Scientist: The target is a DUF4258 domain-containing protein from Chloroflexota: MSLRDIQERIQTNNYCLTRHALEECRARQIRLQDVKDAVSNGKVIETHVDDWGFDCFLVAGERFKGDVIHVACKIVEDVLQINMVYYPHPHLWEIDRKRKKR

The starting antibody Fv, numbered sequentially along each chain, is: VH: QVQLVESGPEMRKPGESLKISCKTSGYFGFFFSFAWVRQLPGKGLQWMGIIYRVDGETRYHPSVQGHVTMSTDSSLTTAYLQWSSLKASDTGIYYCARNSSLDRERALFRSWGQGTLVTVSS VL: DIQLTQSPDSLAVSLGERATINCKSSQSLFDSIYNKNLLAWYQHKSGQPPKLLFFWASKRESGVSDRFSGSGSGTDFTLTIDNLQAEDVALYYCQHFLELPANFGQGTKLEIK

Computed backbone of the complex, before any changes:
């Protein structure tokens, strides 16, 4: 359900990237289309309600086969806000999984 | 329930080094950051800076830039605040706080440590 | 940098009466993306860490008494404490979270008259 809502906003251009997300994309040579492709073929691997009460989502997807990126986003006033775009570091992901299960 | 536990009180002389810590327990997402807020004698709360857990980026208040260093441990559950050379004017209470907003420019603090008293005197 | 000025610096109010604390920002704290004023209030009691009372100027944090209220917009904000209790003796701070540095006001000391 929530993944479809995210993908729908991508498809209808009802989204924005924060300045930080744009800077991350530029630094890593990730095109906007790569982010859209990753969200379109990805899956939500984490959900969380932040300190402000917004539903936050971590989407894992491929910009092309075998090239997995993480897209952190939230929905603000019915607009999908893309806040972070990065390559997952396996060590950090494992640490978070252990802490989450507690 | 997320808890922030700071290291104990410290007594130092001017020119000495110091590293204090803030250990978090519980889980509050991938995007949390640690902030340090101090209260100097006779002064109000002052935001000192923030360190983002995900990539280690730091943003300092101009008044402490170059004077303190913020860092985290390898497990990313402990934040540190350190001085290479303390001044008497560093005497005060140092709080760590959590921010979990994905918006890196927006620092709101719901969870706080208990505070670390740092006393710097001859 | 955005500067916050609180008034008064200190305030003595009788038990059961109303305390009013004002916070003025050097620029508007309204954010059109969030459609909110990015202003928070904190209570700081001696020997305890600060406690978040309100965010978005008027959104009460969970567990905060309904005797407290936050109001205002743009550059002018108010924290009101009705039916003052002895446990309300504390320092009170406004803080903006529109940009970094996330400055606090200078604080207001509230005492029982």
């Amino acid at each position: 359900m929530s993944l479809r809502d995210i993908q729908e906003r991508i498809q209808t251009n009802n989204y924005c990237l924060t300045r930080h997300a744009l800077e991350e994309c530029r630094a890593r040579q990730i095109r906007l289309q790569d982010v859209k492709d990753a969200v379109s073929n990805g899956k939500v691997i984490e959900t969380h309600v932040d300190d402000w009460g917004f539903d936050c989502f971590l989407v894992a997807g491929e910009r092309f086969k075998g090239d997995v990126i993480h897209v952190a986003c939230k929905i603000v006033e019915d607009v999908l806000q893309i806040n972070m775009v990065y390559y997952p570091h396996p060590h950090l992901w494992e640490i978070d999984r252990k802490r989450k299960k507690r | 329930q997320v808890q922030l536990v700071e290291s104990g009180p410290e007594m130092r002389k001017p020119g000495e080094s110091l590293k204090i810590s803030c250990k978090t327990s519980g889980y509050f997402g991938f995007f949390f950051s640690f902030a340090w807020v101090r209260q100097l004698p006779g002064k109000g709360l002052q935001w000192m800076g923030i360190i983002y857990r995900v990539d280690g980026e730091t943003r300092y208040h101009p008044s402490v830039q170059g004077h303190v260093t913020m860092s985290t441990d390898s497990s990313l559950t402990t934040a540190y605040l350190q001085w290479s050379s303390l001044k008497a004017s560093d005497t005060g209470i140092y709080y760590c706080a959590r921010n979990s907003s994905l918006d890196r420019e927006r620092a709101l603090f719901r969870s706080w440590g208990q505070g670390t008293l740092v006393t710097v005197s001859s | 940098d955005i500067q916050l000025t609180q008034s008064p610096d200190s305030l003595a109010v009788s038990l059961g009466e109303r305390a009013t604390i004002n916070c003025k920002s050097s620029q508007s704290l309204f954010d059109s993306i969030y459609n909110k004023n990015l202003l928070a209030w904190y209570q700081h009691k001696s020997g305890q860490p600060p406690k978040l009372l309100f965010f978005w100027a008027s959104k009460r944090e969970s567990g905060v008494s309904d005797r407290f209220s936050g109001s205002g917009s743009g550059t002018d904000f108010t924290l009101t404490i009705d039916n003052l209790q002895a446990e309300d003796v504390a320092l009170y701070y406004c803080q903006h979270f529109l940009e970094l540095p996330a400055n606090f006001g200078q604080g207001t000391k509230l005492e029982i008259k």

Colleague: All structures and binding effects here are computed predictions, not experimental measurements.

Scientist: What does heavy-chain p.Phe32Tyr do? The CDR-H1 phenylalanine rests against target Arg99.

Colleague: It ranks about the same, so the starting design remains the incumbent. Tyrosine only grazes that arginine, suggesting that close contact here matters little.

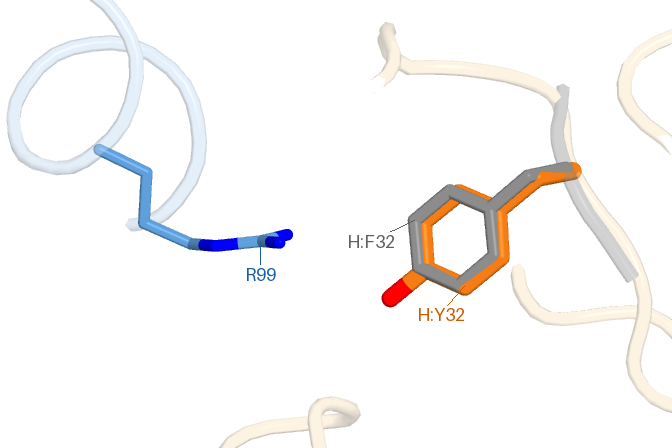
Heavy-chain p.Phe32Tyr beside target Arg99, with the old side chain gray, the new one orange and target residues blue. Only one of the repeated predictions is pictured each time, with dashes for its possible hydrogen bonds; the discussion ignores those that don't recur across predictions.

Scientist: And heavy-chain p.Phe30Ile? That ring lies against target Glu46, Leu58, Trp93 and Asp96.

Colleague: The ranking holds steady. Isoleucine keeps target Trp93 and reaches Arg99, while heavy-chain Phe31 picks up target His48, perhaps offsetting the lost contacts.

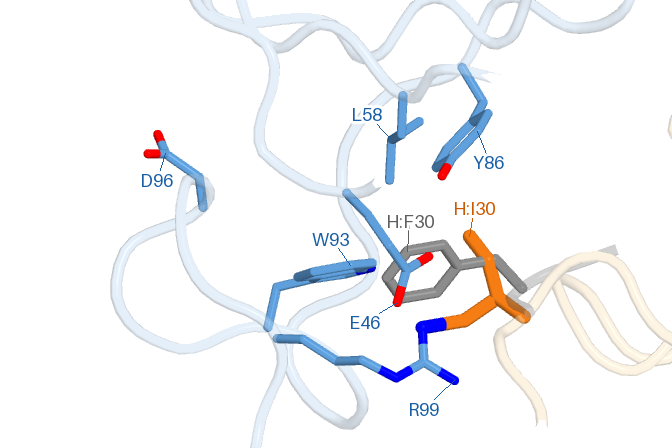
Heavy-chain p.Phe30Ile among target Glu46, Leu58, Trp93 and Arg99.

Scientist: Consider heavy-chain p.Val54Ile/p.Asp103Asn/p.Arg110Trp. Valine contacts target Met84, aspartate brushes Lys74 and Asn83, and arginine holds Asp51 through a salt bridge and backbone hydrogen bond.

Colleague: This variant ranks worse, and the pose shifts. Isoleucine adds target Tyr86, asparagine meets Thr18, and tryptophan lies against Asp51 and Trp52 without arginine's polar bonds. That loss may be costly, though the swaps cannot be separated.

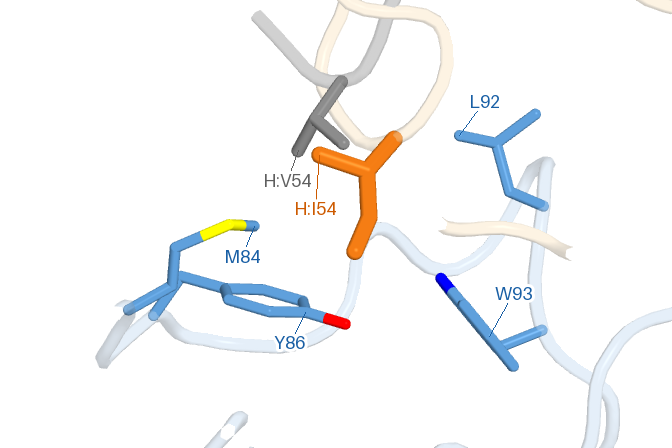
Heavy-chain p.Val54Ile near target Met84, Tyr86, Leu92 and Trp93.

Scientist: What about heavy-chain p.Glu57Asn, where the CDR-H2 glutamate has no stable target contact?

Colleague: It ranks level with the incumbent. Asparagine finds no partner either, so the charge is probably dispensable.

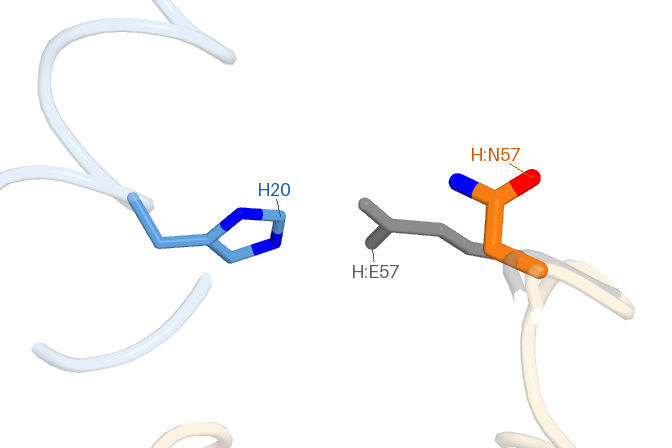
Heavy-chain p.Glu57Asn with target His20.

Scientist: Take heavy-chain p.Gly29Leu/p.Leu102Asp with light-chain p.Tyr34Leu. Glycine skims target His48, and leucine nestles against Cys56, Ala72, Cys73 and Asn83. Tyrosine contacts target Trp52, Phe54 and Val76 and hydrogen-bonds to Lys74.

Colleague: That ranks far worse, with no reliable placement on the target. Putting a carboxylate on a largely nonpolar patch could be responsible, as could losing tyrosine's ring and hydroxyl.

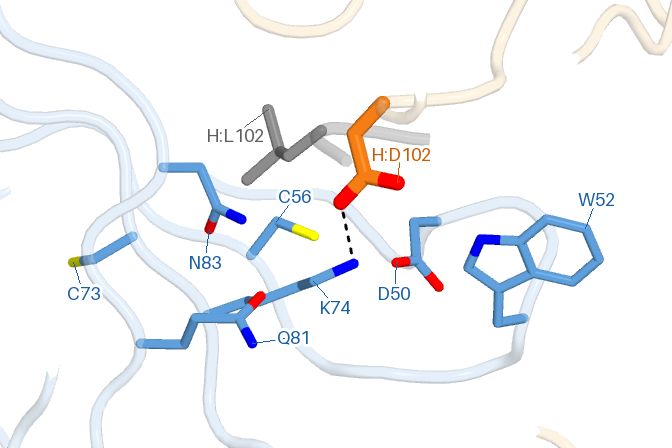
Heavy-chain p.Leu102Asp near target Cys56, Cys73, Lys74 and Asn83.

Scientist: How does heavy-chain p.Arg106Phe fare? This CDR-H3 arginine leans on target Trp52.

Colleague: It ranks better and becomes the incumbent. Phenylalanine itself only brushes target Trp52, but heavy-chain Asn99 now hydrogen-bonds to that tryptophan and heavy-chain Arg110 packs against it, as some other contacts there recede. The gain may come from rearranged neighbours.

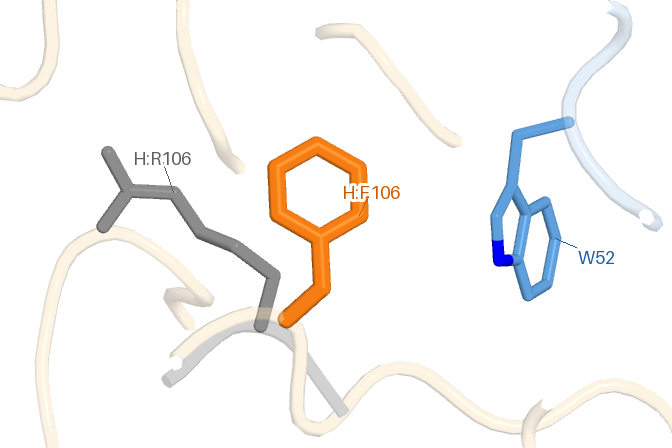
Heavy-chain p.Arg106Phe beside target Trp52.

Scientist: Now heavy-chain p.Phe30Leu/p.Leu102Glu/p.Leu108Trp? Phenylalanine contacts target Glu46, Leu58 and Trp93, the first leucine covers the Cys56 and Ala72 patch, and the second meets Trp52.

Colleague: The variant ranks far worse and yields no trustworthy pose. An acid at heavy-chain 102 is again suspect, although the added tryptophan might also crowd the interface.

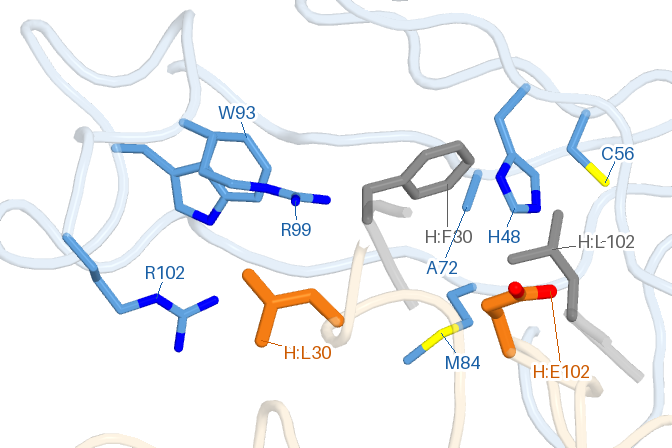
Heavy-chain p.Phe30Leu/p.Leu102Glu laid onto the incumbent's pose, with target His48, Cys56, Ala72 and Trp93.

Scientist: Heavy-chain p.Tyr27Phe removes a hydroxyl from a residue just grazing target Glu46 and Arg99. What follows?

Colleague: No real change in rank. Phenylalanine makes no lasting contact, so the hydroxyl seems to contribute little.

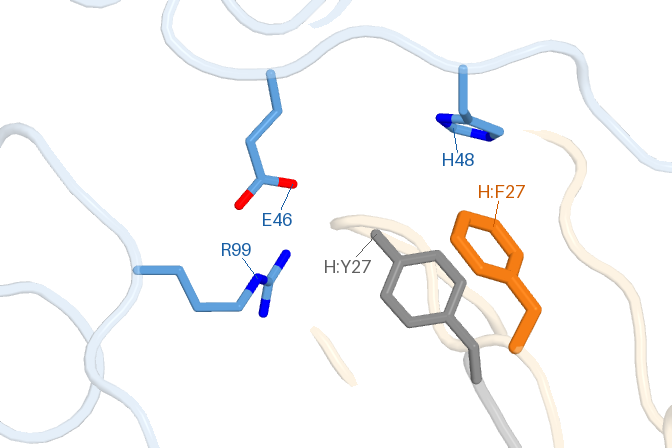
Heavy-chain p.Tyr27Phe with target Glu46, His48 and Arg99.

Scientist: And light-chain p.Ile33Val? This CDR-L1 isoleucine lightly touches target Val76, Glu77 and Gln81.

Colleague: The two rank alike. Valine keeps those faint contacts and brushes target Cys16, so losing one carbon apparently changes little.

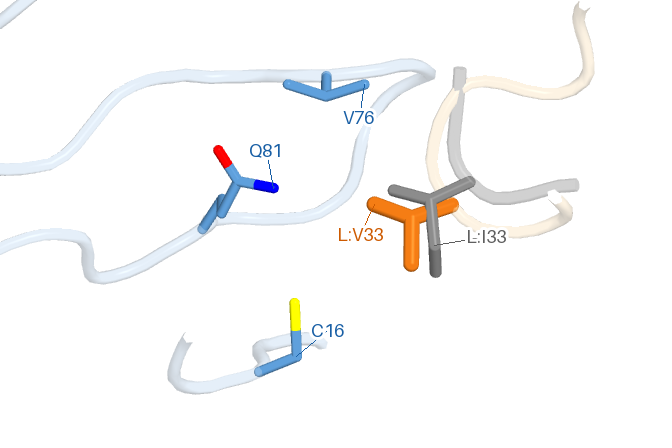
Light-chain p.Ile33Val near target Cys16, Val76 and Gln81.

Scientist: What of heavy-chain p.Asn99Tyr? Asparagine packs against target Trp52 and hydrogen-bonds to it.

Colleague: Tyrosine ranks worse. It gives up target Trp52 and only skims Asp51, while heavy-chain Ser100 loses a hydrogen bond to that aspartate. The ring is probably too bulky for this polar network.

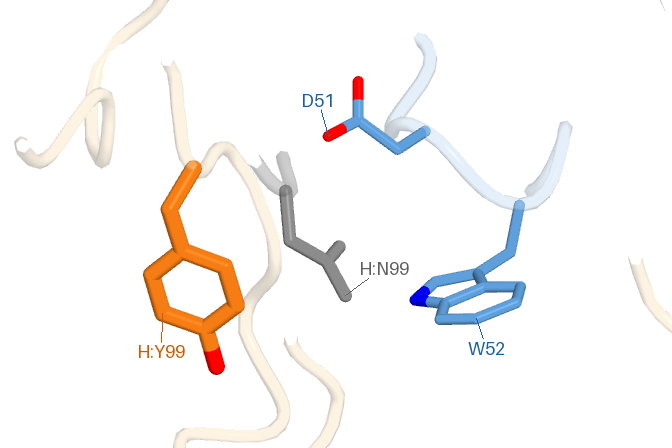
Heavy-chain p.Asn99Tyr beside target Asp51 and Trp52.

Scientist: Consider heavy-chain p.Arg59Lys/p.Ser101Thr/p.Leu102Phe. Arginine sits near the like-charged target Arg19, serine grazes Asp50, Trp52 and Lys74, and leucine contacts Cys56, Ala72, Cys73, Lys74 and Asn83.

Colleague: Together they rank far worse. Lysine has no steady partner, threonine meets target Trp52, and phenylalanine loses Cys73 and Lys74. Heavy-chain Ser100 also loses its bond to target Asp51's backbone. Extra bulk may distort the loop, but no single swap can be blamed.

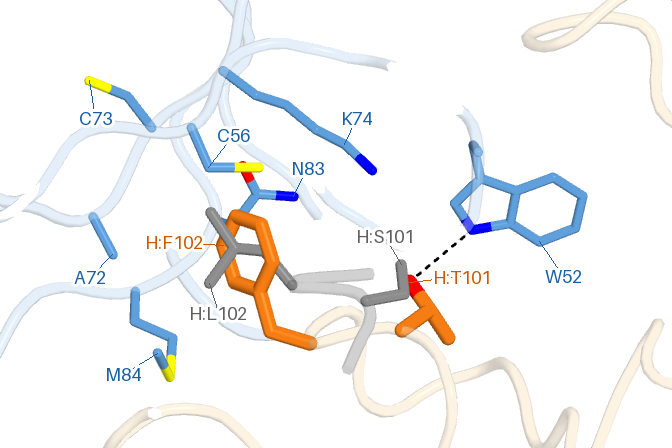
Heavy-chain p.Ser101Thr/p.Leu102Phe among target Trp52, Cys56, Ala72 and Asn83.

Scientist: What happens with heavy-chain p.Arg110Val? Arginine hydrogen-bonds to target Asp51's backbone and lies against both Asp51 and Trp52.

Colleague: This single swap ranks far worse. Valine still touches target Asp51 but cannot make that bond, and heavy-chain Asn99 loses its bond to target Trp52. As with tryptophan earlier, arginine's charged, hydrogen-bonding tip is gone, which likely weakens predicted binding.

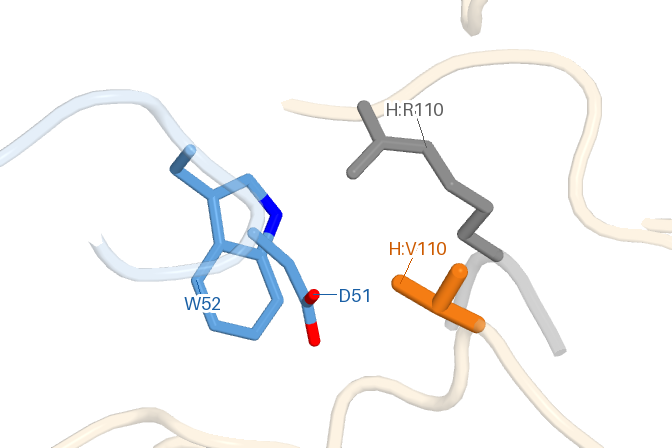
Heavy-chain p.Arg110Val beside target Asp51 and Trp52.

Scientist: And heavy-chain p.Gly29Ala, where glycine skims target His48?

Colleague: It ranks neither better nor worse. The methyl settles against that histidine, but heavy-chain Ser100 loses hydrogen bonds to target Asp51, possibly cancelling any gain.

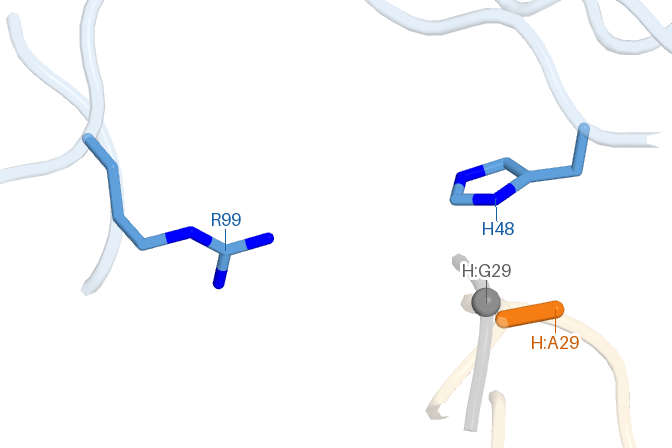
Heavy-chain p.Gly29Ala with target His48 and Arg99.

Scientist: How about light-chain p.Ile33Ala? Isoleucine still only brushes target Val76, Glu77 and Gln81.

Colleague: Alanine ranks better, joining heavy-chain Phe106 in the new incumbent. It grazes just target Val76 and Glu77, and nothing new forms, so the contacts do not explain the gain.

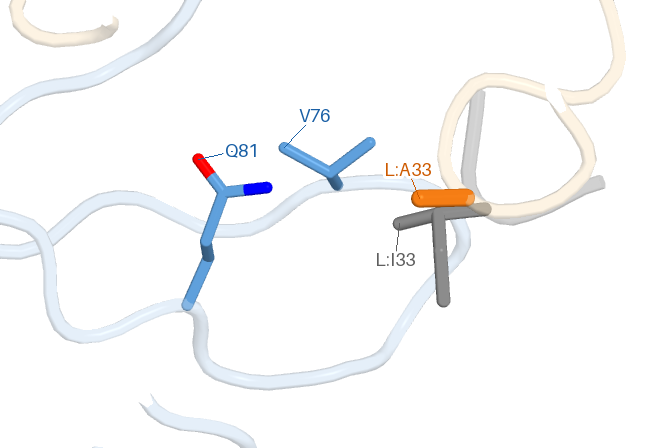
Light-chain p.Ile33Ala near target Val76 and Gln81.

Scientist: Next is heavy-chain p.Asp103Thr, where aspartate lies loosely beside target Lys74 and Asn83.

Colleague: It ranks worse, even though threonine hydrogen-bonds to that lysine. Negative charge near the lysine may be worth more, which would also fit the earlier variant containing asparagine here.

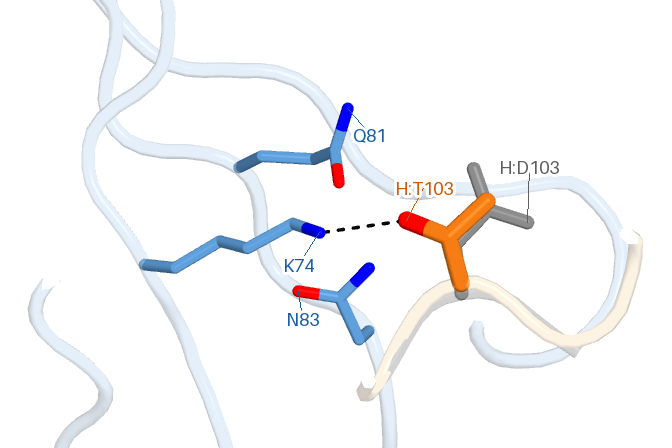
Heavy-chain p.Asp103Thr near target Lys74, Gln81 and Asn83.

Scientist: What does heavy-chain p.Phe30Ser do to a ring resting on target Glu46, Leu58 and Trp93?

Colleague: The rank is essentially unchanged. Serine hydrogen-bonds to target Glu46 and Asp96, apparently trading packing for polar bonds. With isoleucine also tolerated, this position looks permissive.

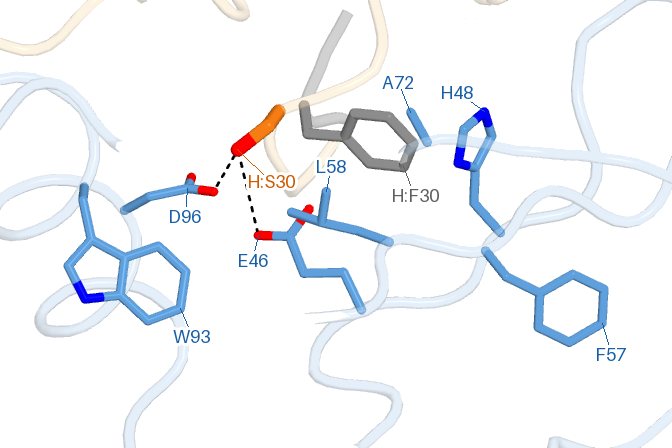
Heavy-chain p.Phe30Ser among target Glu46, Leu58, Trp93 and Asp96.

Scientist: And heavy-chain p.Val54Asp/p.Leu102Ile/p.Glu105Lys? Valine contacts target Met84, leucine covers Cys56, Ala72, Cys73 and Asn83, and glutamate has no stable partner.

Colleague: The combination ranks better and takes over as incumbent. Aspartate only grazes target Met84 and Leu92, lysine stays unpartnered, and isoleucine keeps leucine's contacts while adding Lys74. Heavy-chain Phe30 and Phe31 also gain packing on the target's strands. A snugger fit is plausible, but the credit cannot be divided.

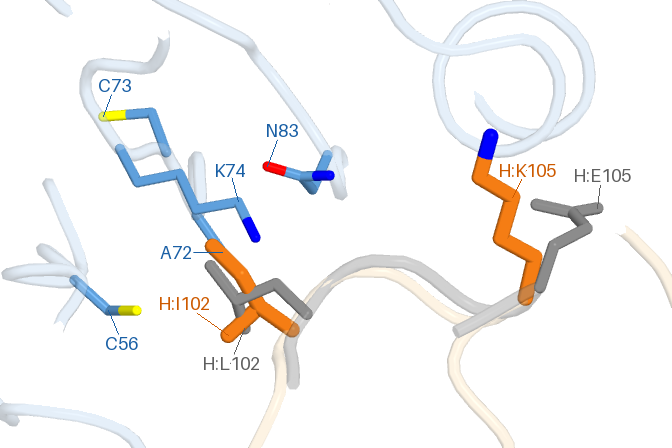
Heavy-chain p.Leu102Ile/p.Glu105Lys with target Cys56, Ala72, Cys73, Lys74 and Asn83.

Scientist: Which design is best overall?

Colleague: The one carrying heavy-chain p.Val54Asp/p.Leu102Ile/p.Glu105Lys/p.Arg106Phe and light-chain p.Ile33Ala. It ranks far better than the start, with a confidently predicted interface: VH: QVQLVESGPEMRKPGESLKISCKTSGYFGFFFSFAWVRQLPGKGLQWMGIIYRDDGETRYHPSVQGHVTMSTDSSLTTAYLQWSSLKASDTGIYYCARNSSIDRKFALFRSWGQGTLVTVSS VL: DIQLTQSPDSLAVSLGERATINCKSSQSLFDSAYNKNLLAWYQHKSGQPPKLLFFWASKRESGVSDRFSGSGSGTDFTLTIDNLQAEDVALYYCQHFLELPANFGQGTKLEIK

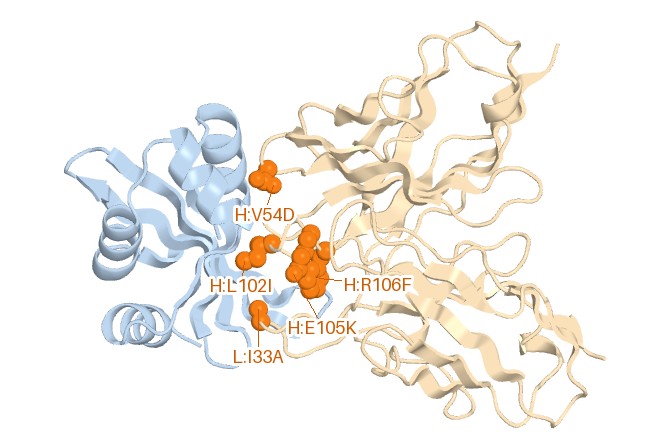
The whole final complex, with the target pale blue, the binder pale orange and changed side chains as orange spheres.

Scientist: So what does this target want from a binder?

Colleague: The predictions favor a firm grip on its Asp51 and Trp52 loop. Heavy-chain Arg98, Ser100 and Arg110 give the aspartate a salt bridge and hydrogen bonds. The tryptophan takes a hydrogen bond from heavy-chain Asn99 and nonpolar cover from heavy-chain Phe106 and Leu108.

On the target's strands, they favor leucine or isoleucine at heavy-chain 102, against target Cys56 and Ala72, and aspartate at heavy-chain 103, near target Lys74. Heavy-chain Phe31 and light-chain Tyr34 supply aromatic packing, though neither is tested alone. Light-chain 33 does best with alanine, while heavy-chain 30 accepts varied chemistry.

They argue against a hydrophobic replacement for heavy-chain Arg110 or a large ring at heavy-chain 99. Acids or phenylalanine at heavy-chain 102 also look risky, though that evidence comes only from combined swaps.